Student: How does an antibody grip a site that mixes charged side chains, exposed backbone and small greasy patches, when water competes for every polar contact? The target is an acyl carrier protein from Streptomycetaceae, and the binder is an antibody Fv.

Target sequence: MNIKSRLEKIWAAHLECEDDFQSSDFFDCGGTSVTAVHLAADIQEEFGVEIDALEVVTHGDFLLLVNLIAERVAADSEGGH

Starting Fv: VH: EVKLVESEGGLVQPGSSMKFSCTASGFTFSRYGYAWVRQVPGKGLEWVANIENHRGRTDYLDSLKSRFIISRDNAKNILYLQMSSLKSEDTATYYCARYDPFTNVLYWGQGTTLTVSS VL: DIVMTQSQKFMSTSVGDRVSVTCKASQNVRDDVAWYQQKPGQSPKALIYSATNRVSGVPDRFTGSGSGTDFTLTINNVQSEDLAYFCQQSYTDKITFGGGTKLEIK

Tutor: It has to repay the water it displaces with well-placed hydrogen bonds and close packing. Every structure and binding outcome here is computed, and none is measured. H: and L: mark the antibody's heavy and light chains, numbered sequentially along each, and unprefixed residues belong to the target. The site combines the target's N-terminal segment, from Met1 to Glu8, a turn around Phe47, and a helix and tail from Asn67 onward.

Student: Each step is compared with the current lead, initially the starting design. What happens with L:Ser90 to Asp, in CDR-L3?

Tutor: It is predicted to boost binding, and becomes the current lead. The serine holds Asn2 only through its backbone. Aspartate keeps that hydrogen bond, adds one from its side chain and packs against Asn2. A carboxylate is a good acceptor for an asparagine's amide, which plausibly explains the gain, although heavy-chain contacts also shift, with H:Arg31 losing its salt bridge to Glu71.

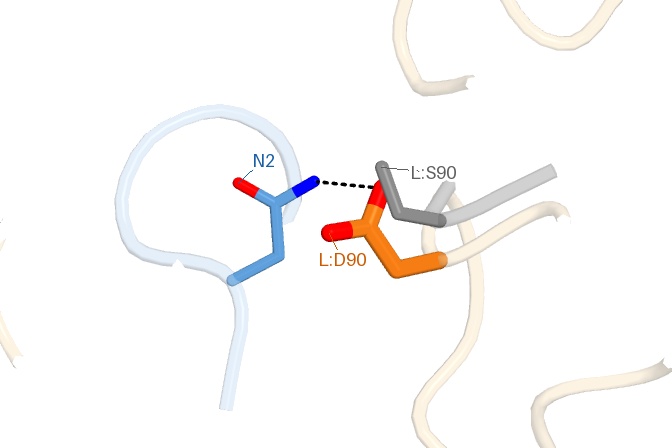
L:Ser90 to Asp beside Asn2, with the old side chain in gray, the new one in orange and the target's residues in blue. These views use one predicted model apiece and draw its polar contacts as dashes; some don't hold up in repeat predictions, and the text doesn't count them.

Student: What about H:His54 to Glu, in CDR-H2?

Tutor: The prediction is essentially unchanged, so the histidine stays. It hydrogen-bonds to the backbone of Glu45 and lies against Phe47 and Gly48. Glutamate keeps the Phe47 contact and forms a salt bridge with Arg6, while H:Arg55 takes over the Glu45 bond. But L:Asp93 loses its own bridge to Arg6, so the replacement seems mostly to redistribute contacts.

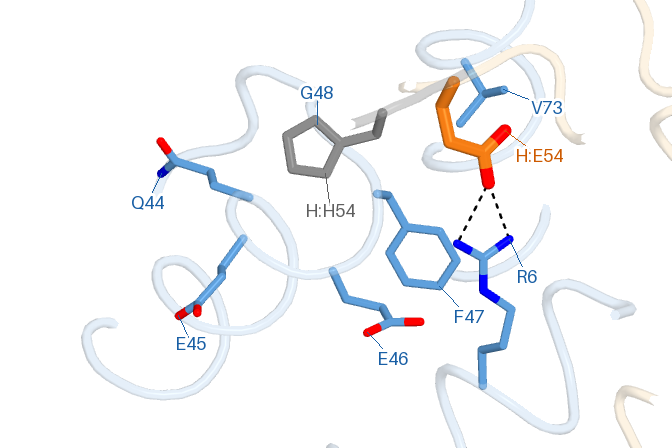
H:His54 to Glu, with Arg6, Glu45, Phe47 and Gly48 among the target residues shown.

Student: And H:Phe102 to Leu, in CDR-H3?

Tutor: The modelled interface deteriorates, and phenylalanine is retained. Its ring spreads over Ala70, Glu71 and Ala74 on the target's helix, whereas leucine reaches only Ala70. Alanines leave a shallow helix face, which a broad ring probably covers better than a smaller, branched side chain.

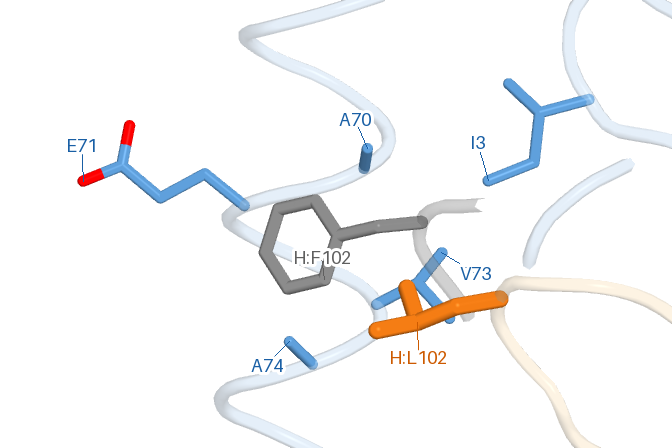
H:Phe102 to Leu near Ala70, Glu71 and Ala74.

Student: How does L:Asp32 to Asn fare, in CDR-L1?

Tutor: It is expected neither to help nor to hurt, and the current lead keeps aspartate. That residue hydrogen-bonds to Asn2 and forms a salt bridge with Lys4. Asparagine, similar in shape but neutral, hydrogen-bonds to both. The charge therefore looks dispensable when the polar contacts survive, perhaps because neighboring L:Asp31 also pairs with Lys4.

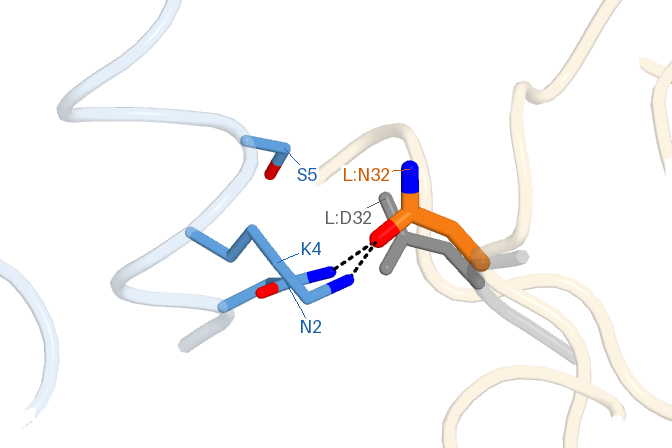
L:Asp32 to Asn beside Asn2 and Lys4.

Student: What does L:Tyr91 to His do, in CDR-L3?

Tutor: The calculation disfavors it, so it is dropped. Tyrosine packs against Ser5 and hydrogen-bonds to Glu8, besides bonding to Ser5 through its backbone. Of these, histidine keeps only the backbone bond. Its shorter side chain apparently cannot span the distance to Glu8. Farther away, H:Glu52 also loses its salt bridge to Arg6.

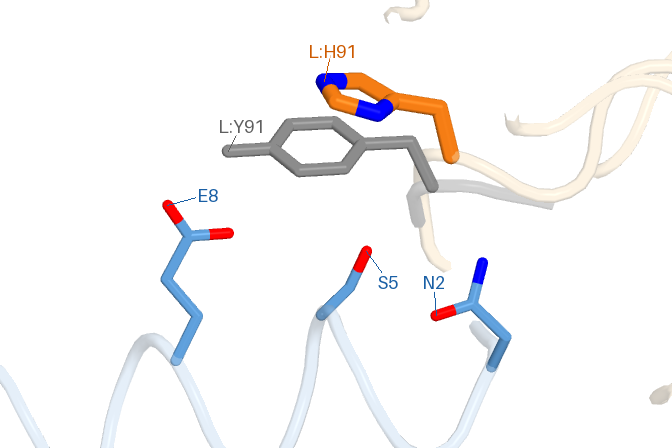
L:Tyr91 to His, with Asn2, Ser5 and Glu8.

Student: How about H:Pro101 to Tyr, in CDR-H3?

Tutor: The modelled interface improves, and this design becomes the current lead. Proline touches Ala74, while tyrosine reaches Ile3 and Val73, hydrophobic residues distant in sequence but close in the fold. Covering them with a ring is a likely source of the gain. CDR-H2 adjusts too: H:Asn50 meets Met1 and H:Asn53 bonds to the backbone of Val73, while H:His54 lets go of Glu45 and Phe47.

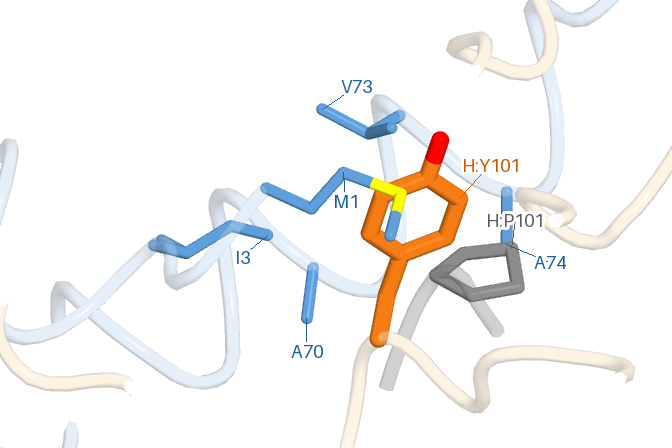
H:Pro101 to Tyr, with Ile3, Val73 and Ala74 among the surrounding target residues.

Student: What comes of H:Gly33 to Ala together with H:Tyr34 to Met, in CDR-H1?

Tutor: The pair is expected to help, and both replacements enter the current lead. The original residues only graze Met1. Alanine now packs against it, while the new methionine makes no lasting contact with the target. A methyl group beside Met1's nonpolar side chain is an appealing explanation, but H:Met34 could act by reshaping the loop's support, so neither can take the credit alone.

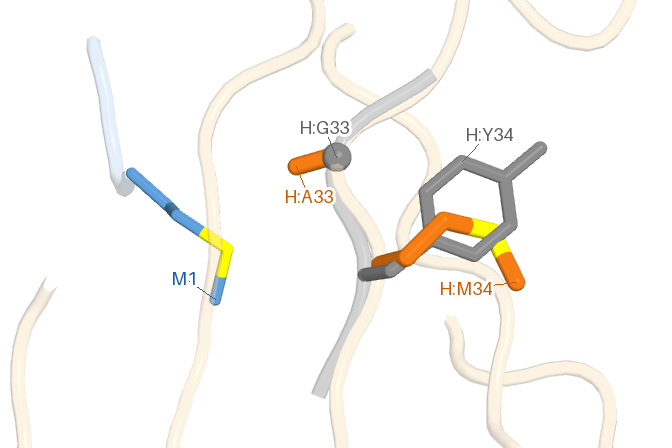
H:Gly33 to Ala and H:Tyr34 to Met near Met1.

Student: And H:Arg31 to Leu, in CDR-H1, combined with L:Asp90 to Asn?

Tutor: Together they are predicted to diminish binding, and neither is kept. Leucine rests on Ala74 as arginine does. Asparagine preserves the hydrogen bonds to Asn2 but loses the packing against it. That loss might matter, as might removing a positive charge near the target's acidic tail. The contacts change little, and this step cannot separate the two effects.

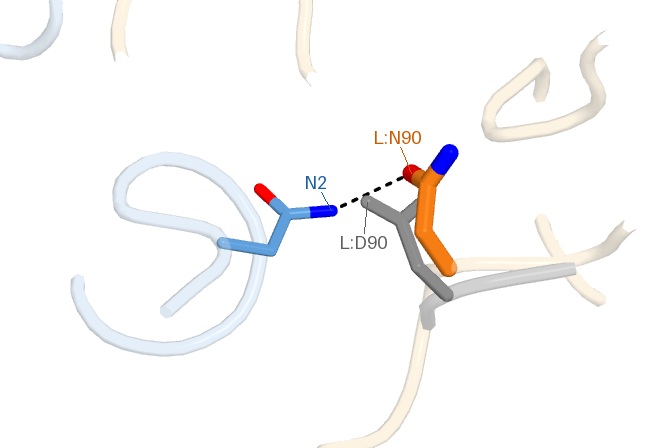
L:Asp90 to Asn beside Asn2.

Student: What about H:Tyr101 to Pro with L:Asp93 to Pro, in CDR-L3?

Tutor: The calculation strongly disfavors the combination, and the current lead stands. Beforehand, the tyrosine covers Ile3 and Val73, and the aspartate only brushes Met1. Afterward, the complex has no reliable predicted arrangement, so new contacts cannot be read. Proline restricts the backbone and lacks an amide hydrogen, so either loop could be disturbed, on top of losing the aromatic ring.

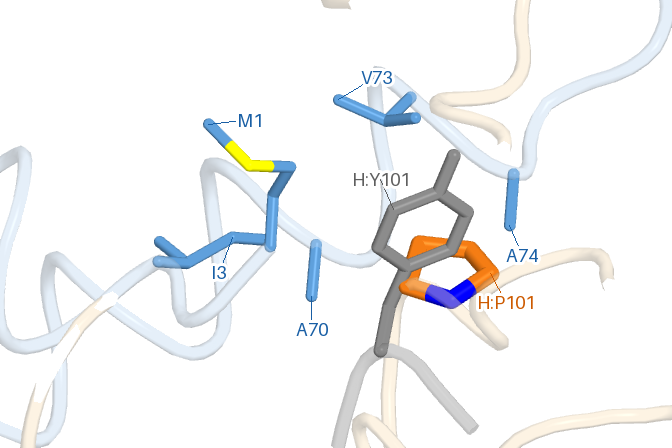
H:Tyr101 to Pro, with Met1, Ile3, Ala70, Val73 and Ala74.

Student: How does H:Tyr101 to Trp turn out?

Tutor: Predicted binding stays about level, so tyrosine remains. Tryptophan covers Ile3 and Val73 just as tyrosine does, and extends to Met1. Meanwhile H:Glu52 gives up its packing on Met1 and regains a salt bridge with Arg6. The patch seems to accept either large aromatic residue, with no evident reward for extra bulk.

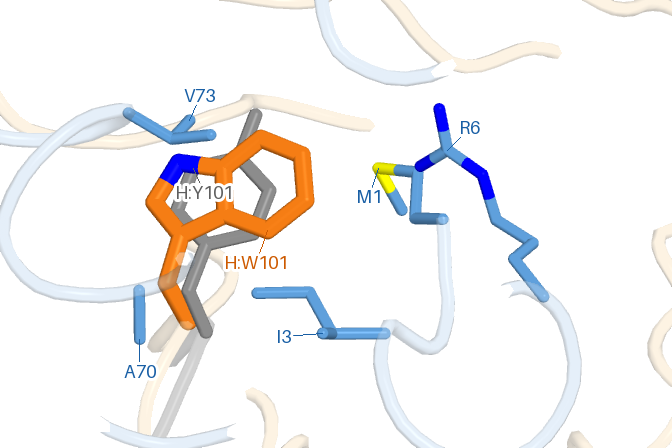
H:Tyr101 to Trp near Met1, Ile3 and Val73.

Student: And L:Tyr91 to Leu?

Tutor: That replacement is expected to hurt, and is set aside. In the current lead, tyrosine packs against Ser5 and Glu8 and hydrogen-bonds to Glu8. Leucine, like histidine, retains only the backbone bond to Ser5. Since a smaller ring and an aliphatic group both fall short, the position probably needs tyrosine's reach, with a hydroxyl at the tip.

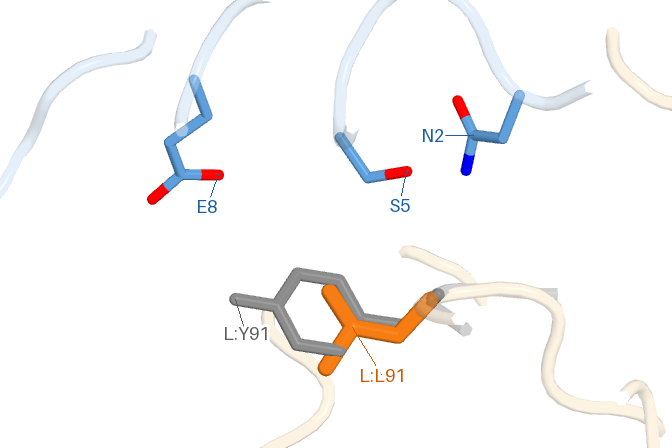
L:Tyr91 to Leu, with Asn2, Ser5 and Glu8.

Student: What happens with H:Ser30 to Arg, in CDR-H1, plus L:Asp32 to Gly?

Tutor: The modelled interface deteriorates, so both are left behind. Serine hardly reaches Ala74, whereas arginine packs against Ser77 and Glu78 and bonds to Ser77 through its backbone. Glycine, however, surrenders the aspartate's links to Asn2 and Lys4, and L:Asp90 loses its packing on Asn2. Losses at the N-terminal segment may outweigh gains at the tail, though the arginine's own effect is unknown.

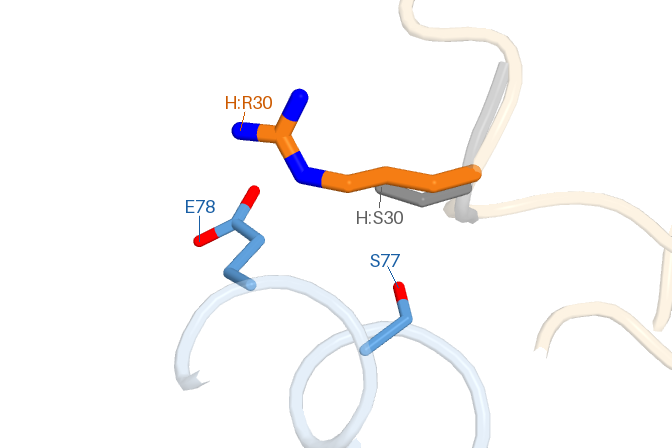
H:Ser30 to Arg beside Ser77 and Glu78.

Student: How about H:Ser30 to Ile with H:Arg55 to Lys, in CDR-H2?

Tutor: The calculation shows no clear preference, and the current lead is unchanged. Isoleucine, like serine, only skims Ala74. Arginine hydrogen-bonds to the backbone of Phe47 and packs against Gly48, while lysine settles on no partner. Those contacts may contribute little, unless the two replacements offset each other.

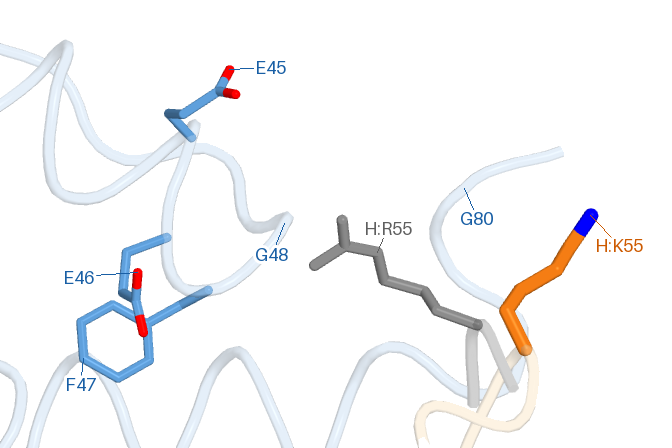
H:Arg55 to Lys, with Glu46, Phe47 and Gly48 among the target residues shown.

Student: What does L:Asp32 to Leu do?

Tutor: It is predicted to diminish binding, so aspartate stays. Leucine still touches Asn2 and Lys4, but offers neither the hydrogen bond nor the salt bridge. It likely shields their polar groups from water without giving them a partner. With asparagine tolerated and the glycine-containing design disfavored, hydrogen bonding appears to matter more here than charge or mere contact.

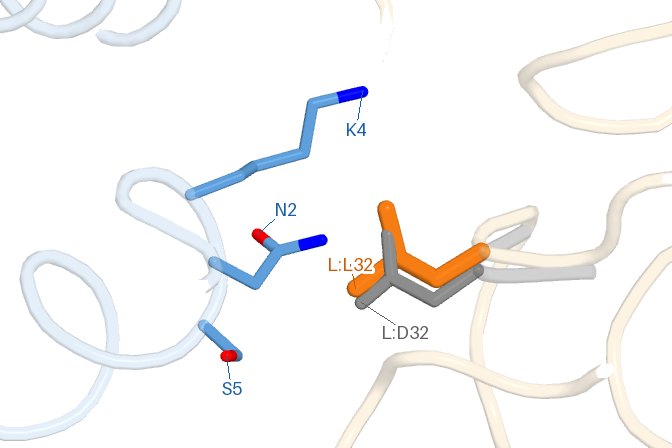
L:Asp32 to Leu, with Asn2, Lys4 and Ser5.

Student: And H:Tyr101 to Pro by itself?

Tutor: It is expected to hurt badly, and is not carried forward. Tyrosine's hold on Ile3 and Val73 gives way to proline's contact with Val73 and Ala74, and the antibody shifts on the target. H:Asn53 and H:Tyr99 lose their hydrogen bonds to the backbones of Val73 and Asn2, and H:Glu52 moves near the like-charged Glu46. The ring thus seems to anchor the whole arrangement. This replacement alone could account for the large setback with both prolines, which leaves the effect of L:Pro93 unresolved.

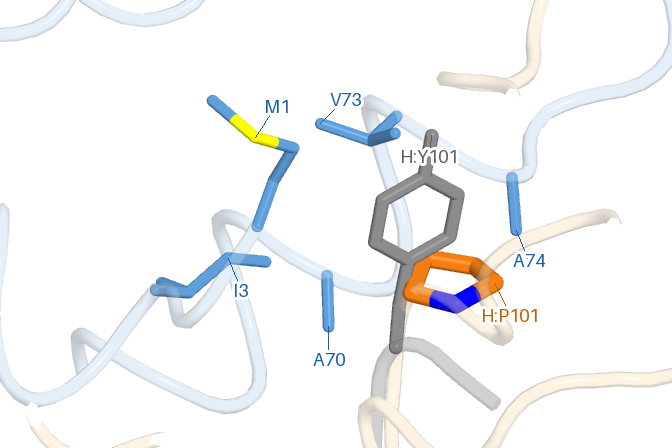
H:Tyr101 to Pro near Ile3, Val73 and Ala74.

Student: Which design comes out best overall?

Tutor: The one carrying L:Ser90 to Asp, H:Pro101 to Tyr, H:Gly33 to Ala and H:Tyr34 to Met. It is predicted to bind far better than the starting design, and its interface is modelled with confidence.

Final Fv: VH: EVKLVESEGGLVQPGSSMKFSCTASGFTFSRYAMAWVRQVPGKGLEWVANIENHRGRTDYLDSLKSRFIISRDNAKNILYLQMSSLKSEDTATYYCARYDYFTNVLYWGQGTTLTVSS VL: DIVMTQSQKFMSTSVGDRVSVTCKASQNVRDDVAWYQQKPGQSPKALIYSATNRVSGVPDRFTGSGSGTDFTLTINNVQSEDLAYFCQQDYTDKITFGGGTKLEIK

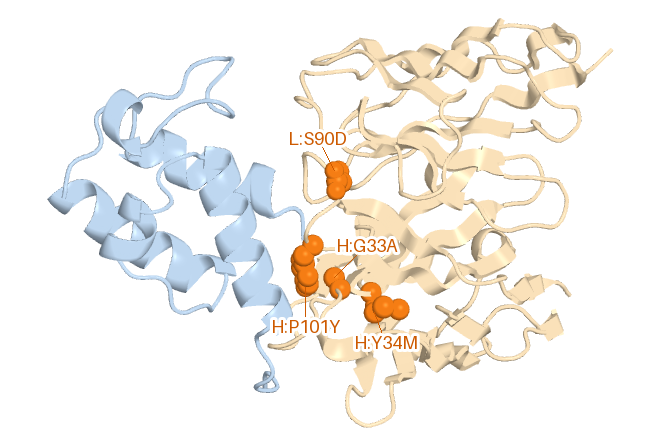
The whole final complex, with the target in pale blue, the binder in pale orange and the side chains that differ from the start as orange spheres.

Student: So what does this target want from a binder?

Tutor: The predictions favor aromatic coverage of its nonpolar patches: tyrosine or tryptophan at H:101 over Ile3 and Val73, and phenylalanine at H:102 along the helix at Ala70 and Glu71. Beside Met1, they favor H:Ala33 with H:Met34, supported only as a pair.

On the polar face of the N-terminal segment, they favor hydrogen-bonding partners: aspartate at L:90 for Asn2, aspartate or asparagine at L:32 for Asn2 and Lys4, and tyrosine at L:91 for Ser5 and Glu8. The CDR-H2 contacts at H:54 and H:55 appear more negotiable.

They argue against proline at H:101 above all, and also against leucine at H:102, shorter side chains at L:91 and a nonpolar one at L:32. A new salt bridge or a bigger ring brings no predicted gain here when it merely takes over a neighbor's contact.